Student: The target is a GIY-YIG domain-containing protein from Alteromonadaceae, possibly just one domain of it, and its partner is a 94-residue minibinder.

Target sequence: MAQSITANAGSTHQGSINTQWYLYLIENKLGQLYTGITTEPKRRIAQHRGELKGGAKALKGKSPLVFRAVFEVANKSEASKLEYAVKKMSRLQKDNIINKGQLNELPCIKSQFDV

Starting binder: MSYKDFEVIYEGELIPNEINDEVYTKLVLLRDPEYNDIFARIYAVRGGKEYELDAHLLGEFENLSEEEKEKIVKFYYENVKDFILVELEEAESQ

Co-folded model of the target and the binder:
Amino acid sequence: MAQSITANAGSTHQGSINTQWYLYLIENKLGQLYTGITTEPKRRIAQHRGELKGGAKALKGKSPLVFRAVFEVANKSEASKLEYAVKKMSRLQKDNIINKGQLNELPCIKSQFDV
Amino acid sequence: MSYKDFEVIYEGELIPNEINDEVYTKLVLLRDPEYNDIFARIYAVRGGKEYELDAHLLGEFENLSEEEKEKIVKFYYENVKDFILVELEEAESQ
């Protein structure tokens, strides 16, 4: 029997095939930027903050952590490629993304994940 | 942060680094049983030593077949392979 967590509102959570992917930039207390991808930005940053298991070693002990940018990405494959590309960027290039609020044609939607 | 309670659902083969052939990469898929989060744990291997690099969230997945796990690992490796040497250097320079 395929198992999904069912909400009381009658919707069924499904696997990753149709799940929305996001690319994010997190700034730590030292002003350093961390690039990542996720399907649930609020849970991911809670993991990075140590509130949940699974946070990145690079962010351990560096709270407060805040999103500086979040972008919707079409699928996992594109999210992974974009993560690679952004990780290779210089700090100046990442700052330009944050200041412009745009990565390629993708608008920044970080305000939807203010936590 | 601890991954000790996470389930290992796939352990990949050693993959030689394309730039430095003394370095190998092993990708291990981990599942958080509480949320079904799937992580890729990256290991760099040099001189018989394993260096645990950072883990990356891949998403929430249910009922992954062995074929799906292999495809995920292969695809993910292609997107991280260029960062392995940098992350290893950072891990070694404690």

What is the site like?

Tutor: It is rich in basic side chains. The target presents R43, R44, K76, Y84, K87 and K88 on helices, W21, Y34 and T38 on strands, and K53 and G54 in a loop. All structures and binding changes here are computed, with none measured in a lab. Each trial makes substitutions in the parent, the best binder so far.

Student: Compare A55→V + F61→Y + N79→L with the starting design. Which is predicted to bind more tightly?

Tutor: Neither; they look equivalent, so the parent stays. The original residues only graze the target: A55 at its R44, F61 at its K76, and N79 at its S80 and Y84. The variant's placement is uncertain, so its new contacts are unknown.

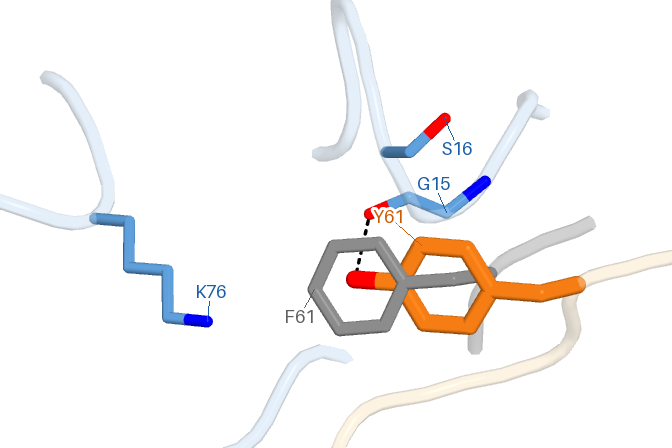
F61→Y near target G15, S16 and K76, with the old side chain gray, the new one orange and target residues blue. Only one of the repeated predictions is pictured each time, with dashes for its possible hydrogen bonds; the discussion ignores those that don't recur across predictions.

Student: True or false: D37→S + L58→F + N79→D would cost some predicted binding.

Tutor: True, binding is lost in the prediction. The parent's D37, on strand 3, forms a salt bridge with target R43 and a hydrogen bond to target Q47. Serine lacks that charge, a plausible cause, but the variant has no reliable pose and the lightly contacting L58 and N79 change too.

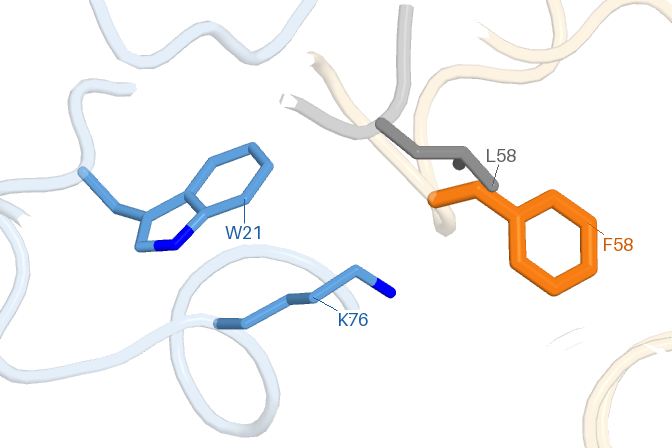
L58→F beside target W21 and K76.

Student: What is the impact of Y35→D + L57→R + E62→Y?

Tutor: Predicted binding strength decreases. In the parent, loop residue Y35 rests against target R43 and L52, and L57 on strand 4 against target T38 and R44, while E62 is peripheral. Aspartate offers less packing surface and arginine could repel the target's arginines, though no dependable pose confirms either idea.

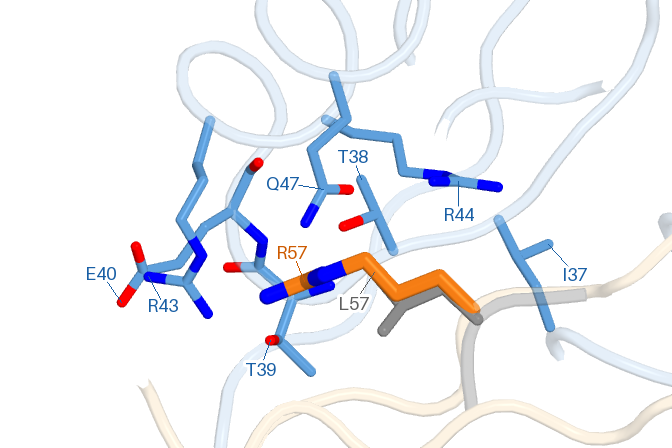
L57→R laid onto the parent's pose, near target T38, R43 and R44.

Student: Assume D37→G + R41→K + E52→A are introduced. Is binding predicted to drop?

Tutor: Yes, it is, and the docking becomes uncertain. Binder R41 has no steady contact, and E52 bonds to target K57 through backbone, which alanine also has. That makes the missing D37 carboxylate the likeliest culprit, and glycine may also loosen the strand.

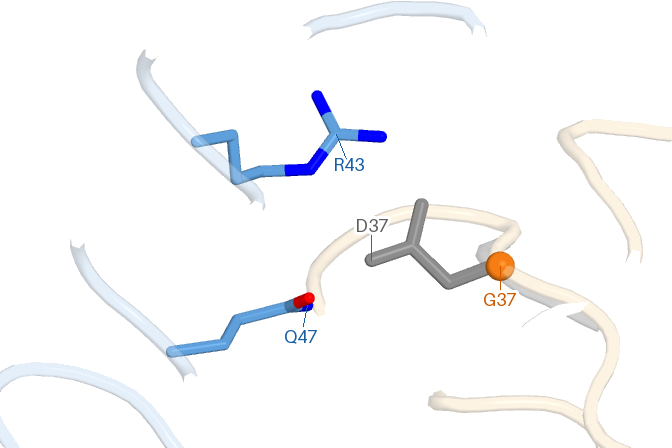
D37→G laid onto the parent's pose, by target R43 and Q47.

Student: Can D37→M + E60→K + F61→H be regarded as beneficial?

Tutor: No, the set is predicted to be detrimental. Methionine cannot replace D37's salt bridge, and lysine brings positive charge to where E60 brushes target R43. Both changes could suit this patch poorly, but the model offers no trustworthy arrangement to check.

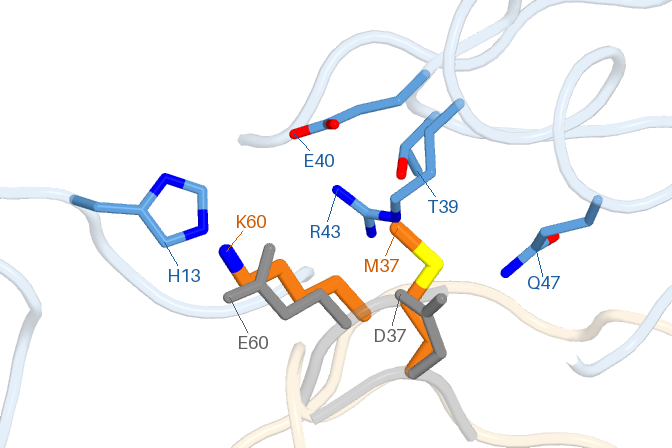
D37→M and E60→K laid onto the parent's pose, near target E40, R43 and Q47.

Student: Which should bind more tightly, M1→Y + N63→A + D82→W or the parent?

Tutor: Neither, by the prediction, so the parent remains. The new Y1 reaches target G50, while A63 makes no steady contact. W82 still lies against target Y84 but loses aspartate's hydrogen bond to it. The binder shifts, gaining hydrogen bonds to target Y34 and R44 and losing those to target K57, so the changes may cancel.

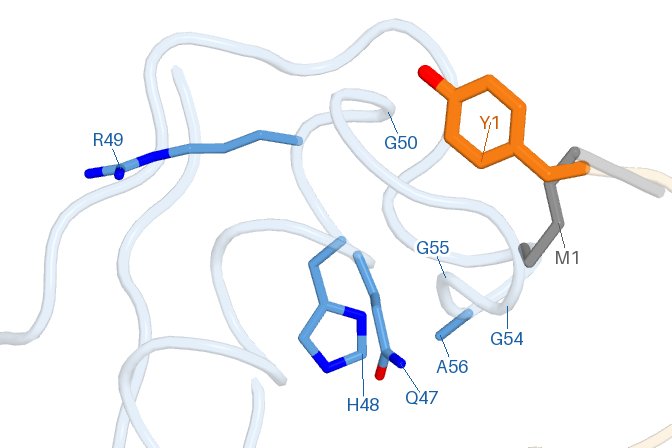
M1→Y near target R49, G50 and G54.

Student: True or false: D37→Y + E62→H + F83→Y would weaken modelled binding.

Tutor: True, modelled binding weakens. The D37 charge goes again, and a hydroxyl is added to F83, which on helix 1 nestles against target Y84, K87 and K88. Either might hurt; without a credible pose, the blame cannot be divided.

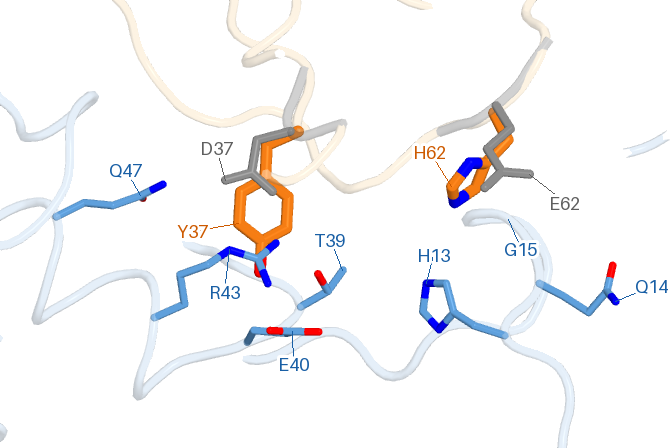
D37→Y and E62→H laid onto the parent's pose, near target H13, Q14, R43 and Q47.

Student: How does L57→F + F75→K + V80→Y affect binding strength?

Tutor: Predicted strength increases greatly, and this becomes the parent. F57 keeps leucine's contacts with target T38 and R44 and adds target W21 and T39, suggesting that the broad ring fills this surface better. K75 gives up phenylalanine's contact with target S80, while Y80 just reaches target K87. The pose also shifts, bringing binder F39 against target R44 and Q47, so no single substitution can claim the gain.

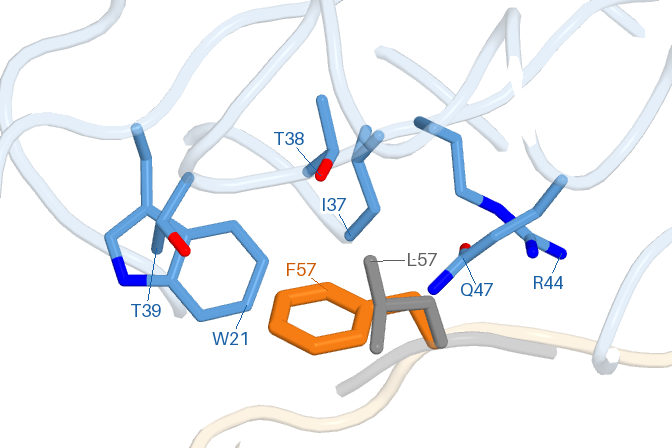
L57→F among target W21, T38, T39 and R44.

Student: Suppose Y35→M + N36→S + E60→Q are introduced. Is binding predicted to drop?

Tutor: Yes, sharply, with no clear pose. In this parent, Y35 leans on target R43, and E60 forms a salt bridge with it despite sitting near target E40. Binder N36 has no steady contact. Losing both a ring and a charge around one arginine may explain the fall.

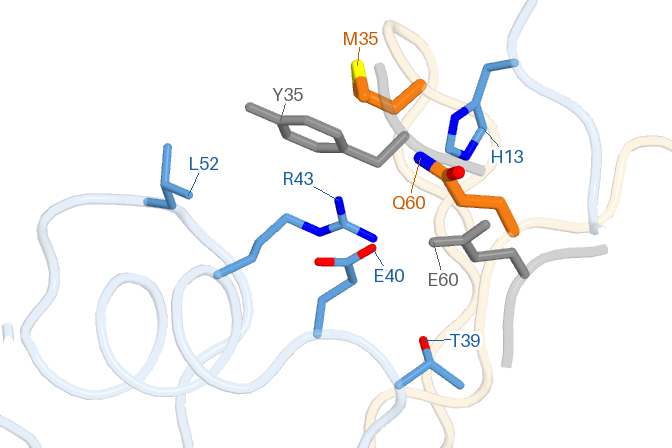
E60→Q and Y35→M laid onto the parent's pose, near target E40, R43 and L52.

Student: Is D37→S + R41→N + H56→Y beneficial for engaging the target?

Tutor: No, it is predicted to be strongly detrimental. The parent's R41 makes no steady contact, and H56 only skims target R44, E83 and K87. The variant cannot be placed reliably, but removing D37's partnership with target R43 again accompanies a loss.

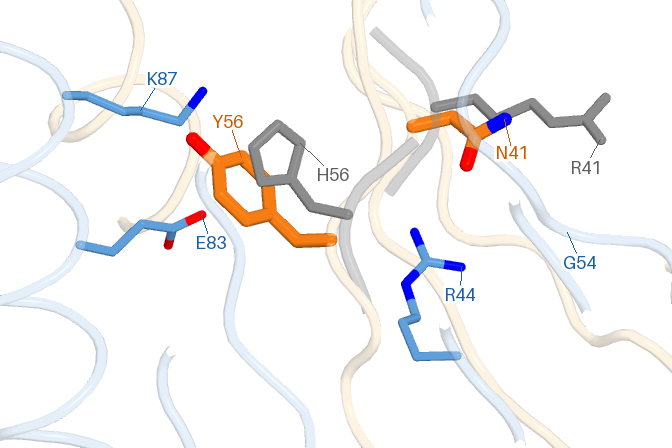
H56→Y and R41→N laid onto the parent's pose, near target R44, G54, E83 and K87.

Student: Between F39→T + D54→I + E60→N and the parent, which is the tighter predicted binder?

Tutor: The parent, by far. Its F39 covers target R44, Q47 and G54, its D54 hydrogen-bonds to target Y34 and pairs with target K87, and its E60 pairs with target R43. The variant's pose is unresolved, but shedding a ring and two salt-bridging acids could well account for the gap.

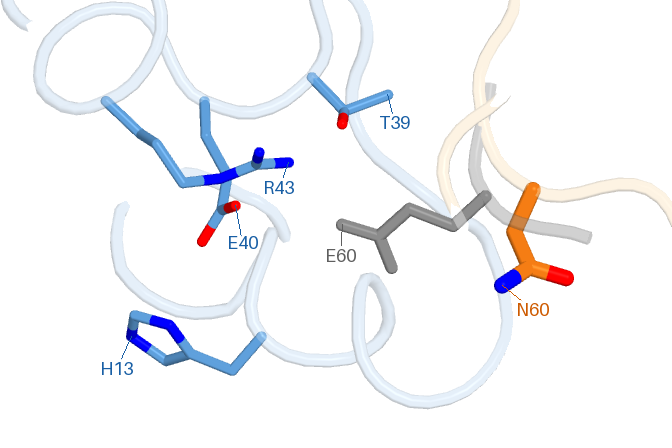
E60→N near target H13, T39, E40 and R43.

Student: True or false: F57→L + N79→Q + E87→Y would cost predicted binding.

Tutor: True, and the predicted loss is large. Binder N79 and E87 hardly meet the target, whereas F57 spans its W21, T38, T39 and R44. This points toward the ring, though the variant yields no firm pose and the reversal is not tested alone.

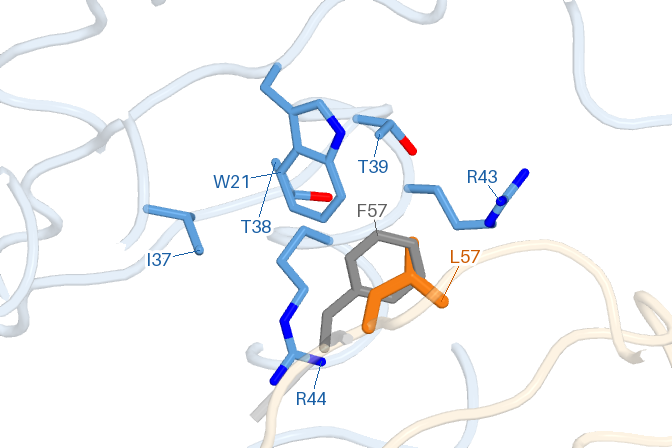
F57→L laid onto the parent's pose, by target W21, T38, T39 and R44.

Student: What does A55→G + E60→Y + Q94→E do to binding strength?

Tutor: Computed strength decreases steeply, and placement is doubtful. The parent's A55 makes a backbone hydrogen bond to target R44. Glycine could keep that bond but may make strand 4 floppier, while tyrosine forfeits E60's salt bridge. The terminal Q94 only brushes target K62.

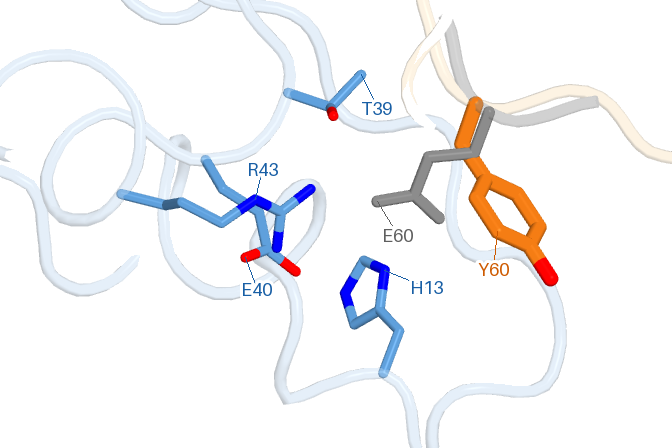
E60→Y near target H13, T39, E40 and R43.

Student: With H56→E + F57→L + Y80→V in place, is binding predicted to drop?

Tutor: Yes, it is predicted to fall. L57 merely grazes the patch that phenylalanine covers, and V80 loses tyrosine's light touch on target K87. E56 sits near target E83, where like charges probably repel. Binder L58 also loses its backbone bond to target K76, and new contacts from binder N79 apparently fail to compensate.

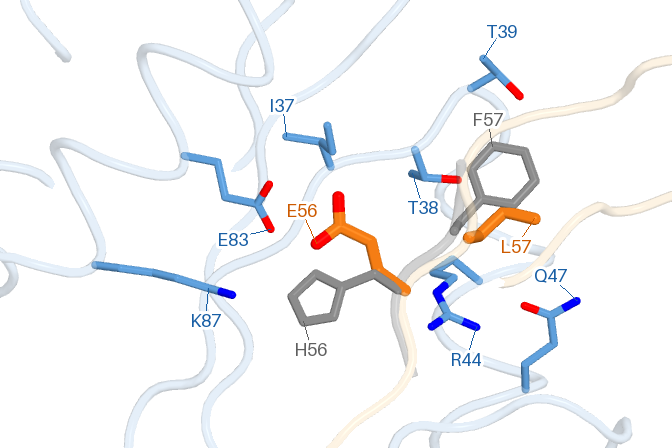
F57→L and H56→E near target T38, R44, E83 and K87.

Student: Can D5→G + I19→Y + F39→M be considered beneficial?

Tutor: No, the prediction finds it detrimental. Glycine loses D5's salt bridge to target K53, though binder D32 picks one up. M39 keeps the contact with target G54 but not those with target R44 and Q47, and position 19 has no steady contact either way. Binder D37's bond to target Q47 and binder E60's salt bridge also disappear, which may contribute.

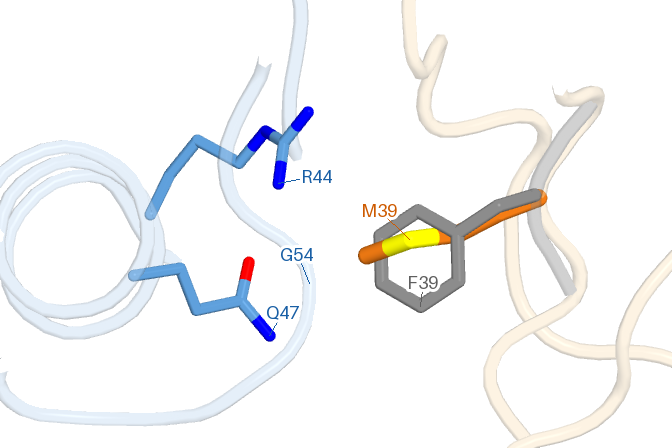
F39→M beside target R44, Q47 and G54.

Student: Compare F39→W + F61→M + E62→D with the parent. Which is expected to bind more tightly?

Tutor: The parent, by a wide predicted margin. Its F61 and E62 make only glancing contacts. Tryptophan may be too bulky for F39's place by target R44, Q47 and G54, but the variant has no convincing pose to show a clash.

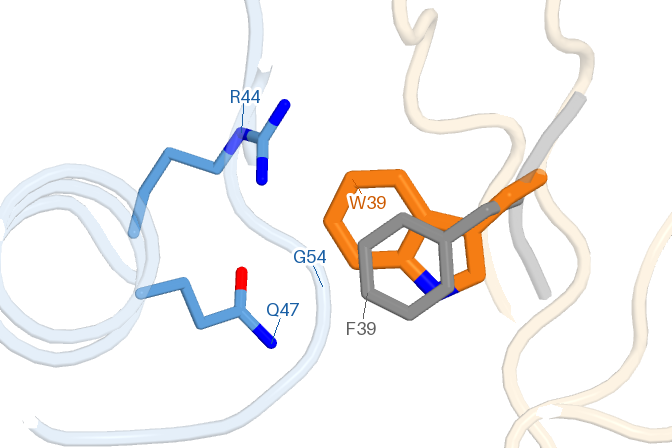
F39→W beside target R44, Q47 and G54.

Student: True or false: D5→G + F39→M + K75→E would cost predicted binding.

Tutor: False; it gains predicted binding and becomes the parent. Binder D32 again takes over target K53, and M39 touches the target only lightly. Binder H56 now meets target I37, and binder N79 meets target Y84.

The first two substitutions also appear in the losing variant with I19→Y, so the difference lies in omitting that change, adding K75→E, or both. Neither position makes steady target contact, so direct contacts don't explain it. Extra negative charge may suit this basic site.

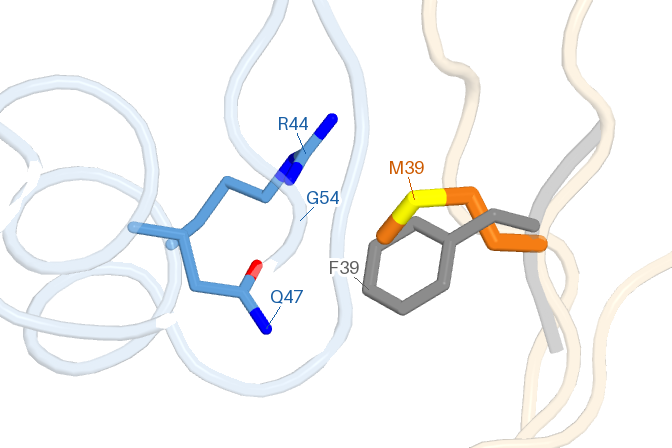
F39→M near target R44, Q47 and G54.

Student: What is the impact of A40→I + N79→K + E87→W?

Tutor: Predicted binding strength increases, and all three are kept. K79 retains asparagine's packing on target Y84 and adds a hydrogen bond to target S80, perhaps through its longer reach. I40 makes no steady contact, and W87 only skims target K87. Binder H56 now settles against target K87 and binder Y80 against target Y84, while binder D82 loses its bond to that tyrosine. The credit belongs to the set.

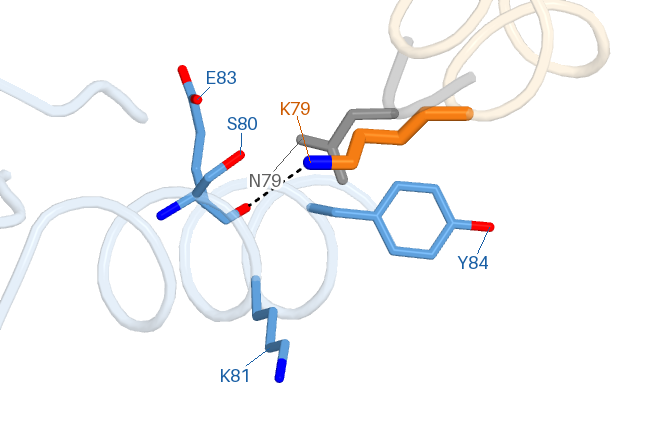
N79→K beside target S80, K81, E83 and Y84.

Student: Which design comes out best overall?

Tutor: That one, with a confidently modelled interface and far stronger predicted binding than the start. It carries D5→G + F39→M + A40→I + L57→F + F75→E + N79→K + V80→Y + E87→W.

Final binder: MSYKGFEVIYEGELIPNEINDEVYTKLVLLRDPEYNDIMIRIYAVRGGKEYELDAHFLGEFENLSEEEKEKIVKEYYEKYKDFILVWLEEAESQ

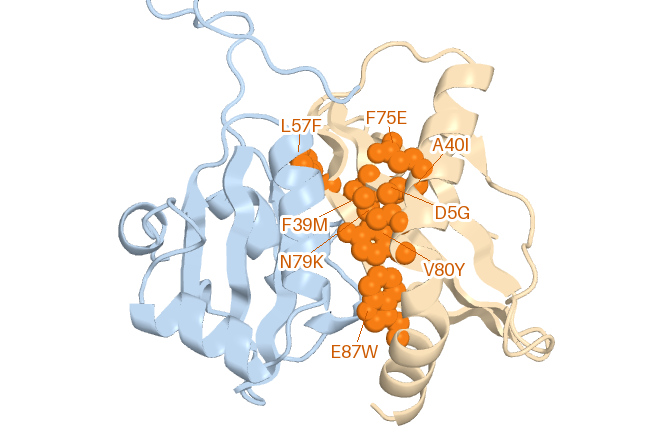
The final complex, with the target pale blue, the binder pale orange and side chains that differ from the start as orange spheres.

Student: So what does this target want from a binder?

Tutor: The predictions favor aromatic packing supported by well-placed acids, though no substitution is tested alone. On strand 4, they favor phenylalanine at binder position 57, against target W21, T38 and T39. Nearby, binder A55 and L58 supply backbone hydrogen bonds, and H56 bonds to target E83. On helix 1, binder K79, Y80 and F83 gather around target Y84, with the two rings also lying against target K87.

Acids meet the basic residues: binder D37 pairs with target R43, D54 with target K87, and D32 and E34 with target K53. Binder Y35 adds a ring against target R43, while F6 and M39 cover target G54.

The predictions argue against replacing binder D37 or E60, since every variant that does so fares worse. They also caution against returning position 57 to leucine or making it arginine, placing an acid at 56 beside target E83, and using threonine or tryptophan at 39, where phenylalanine and methionine both appear in improved designs.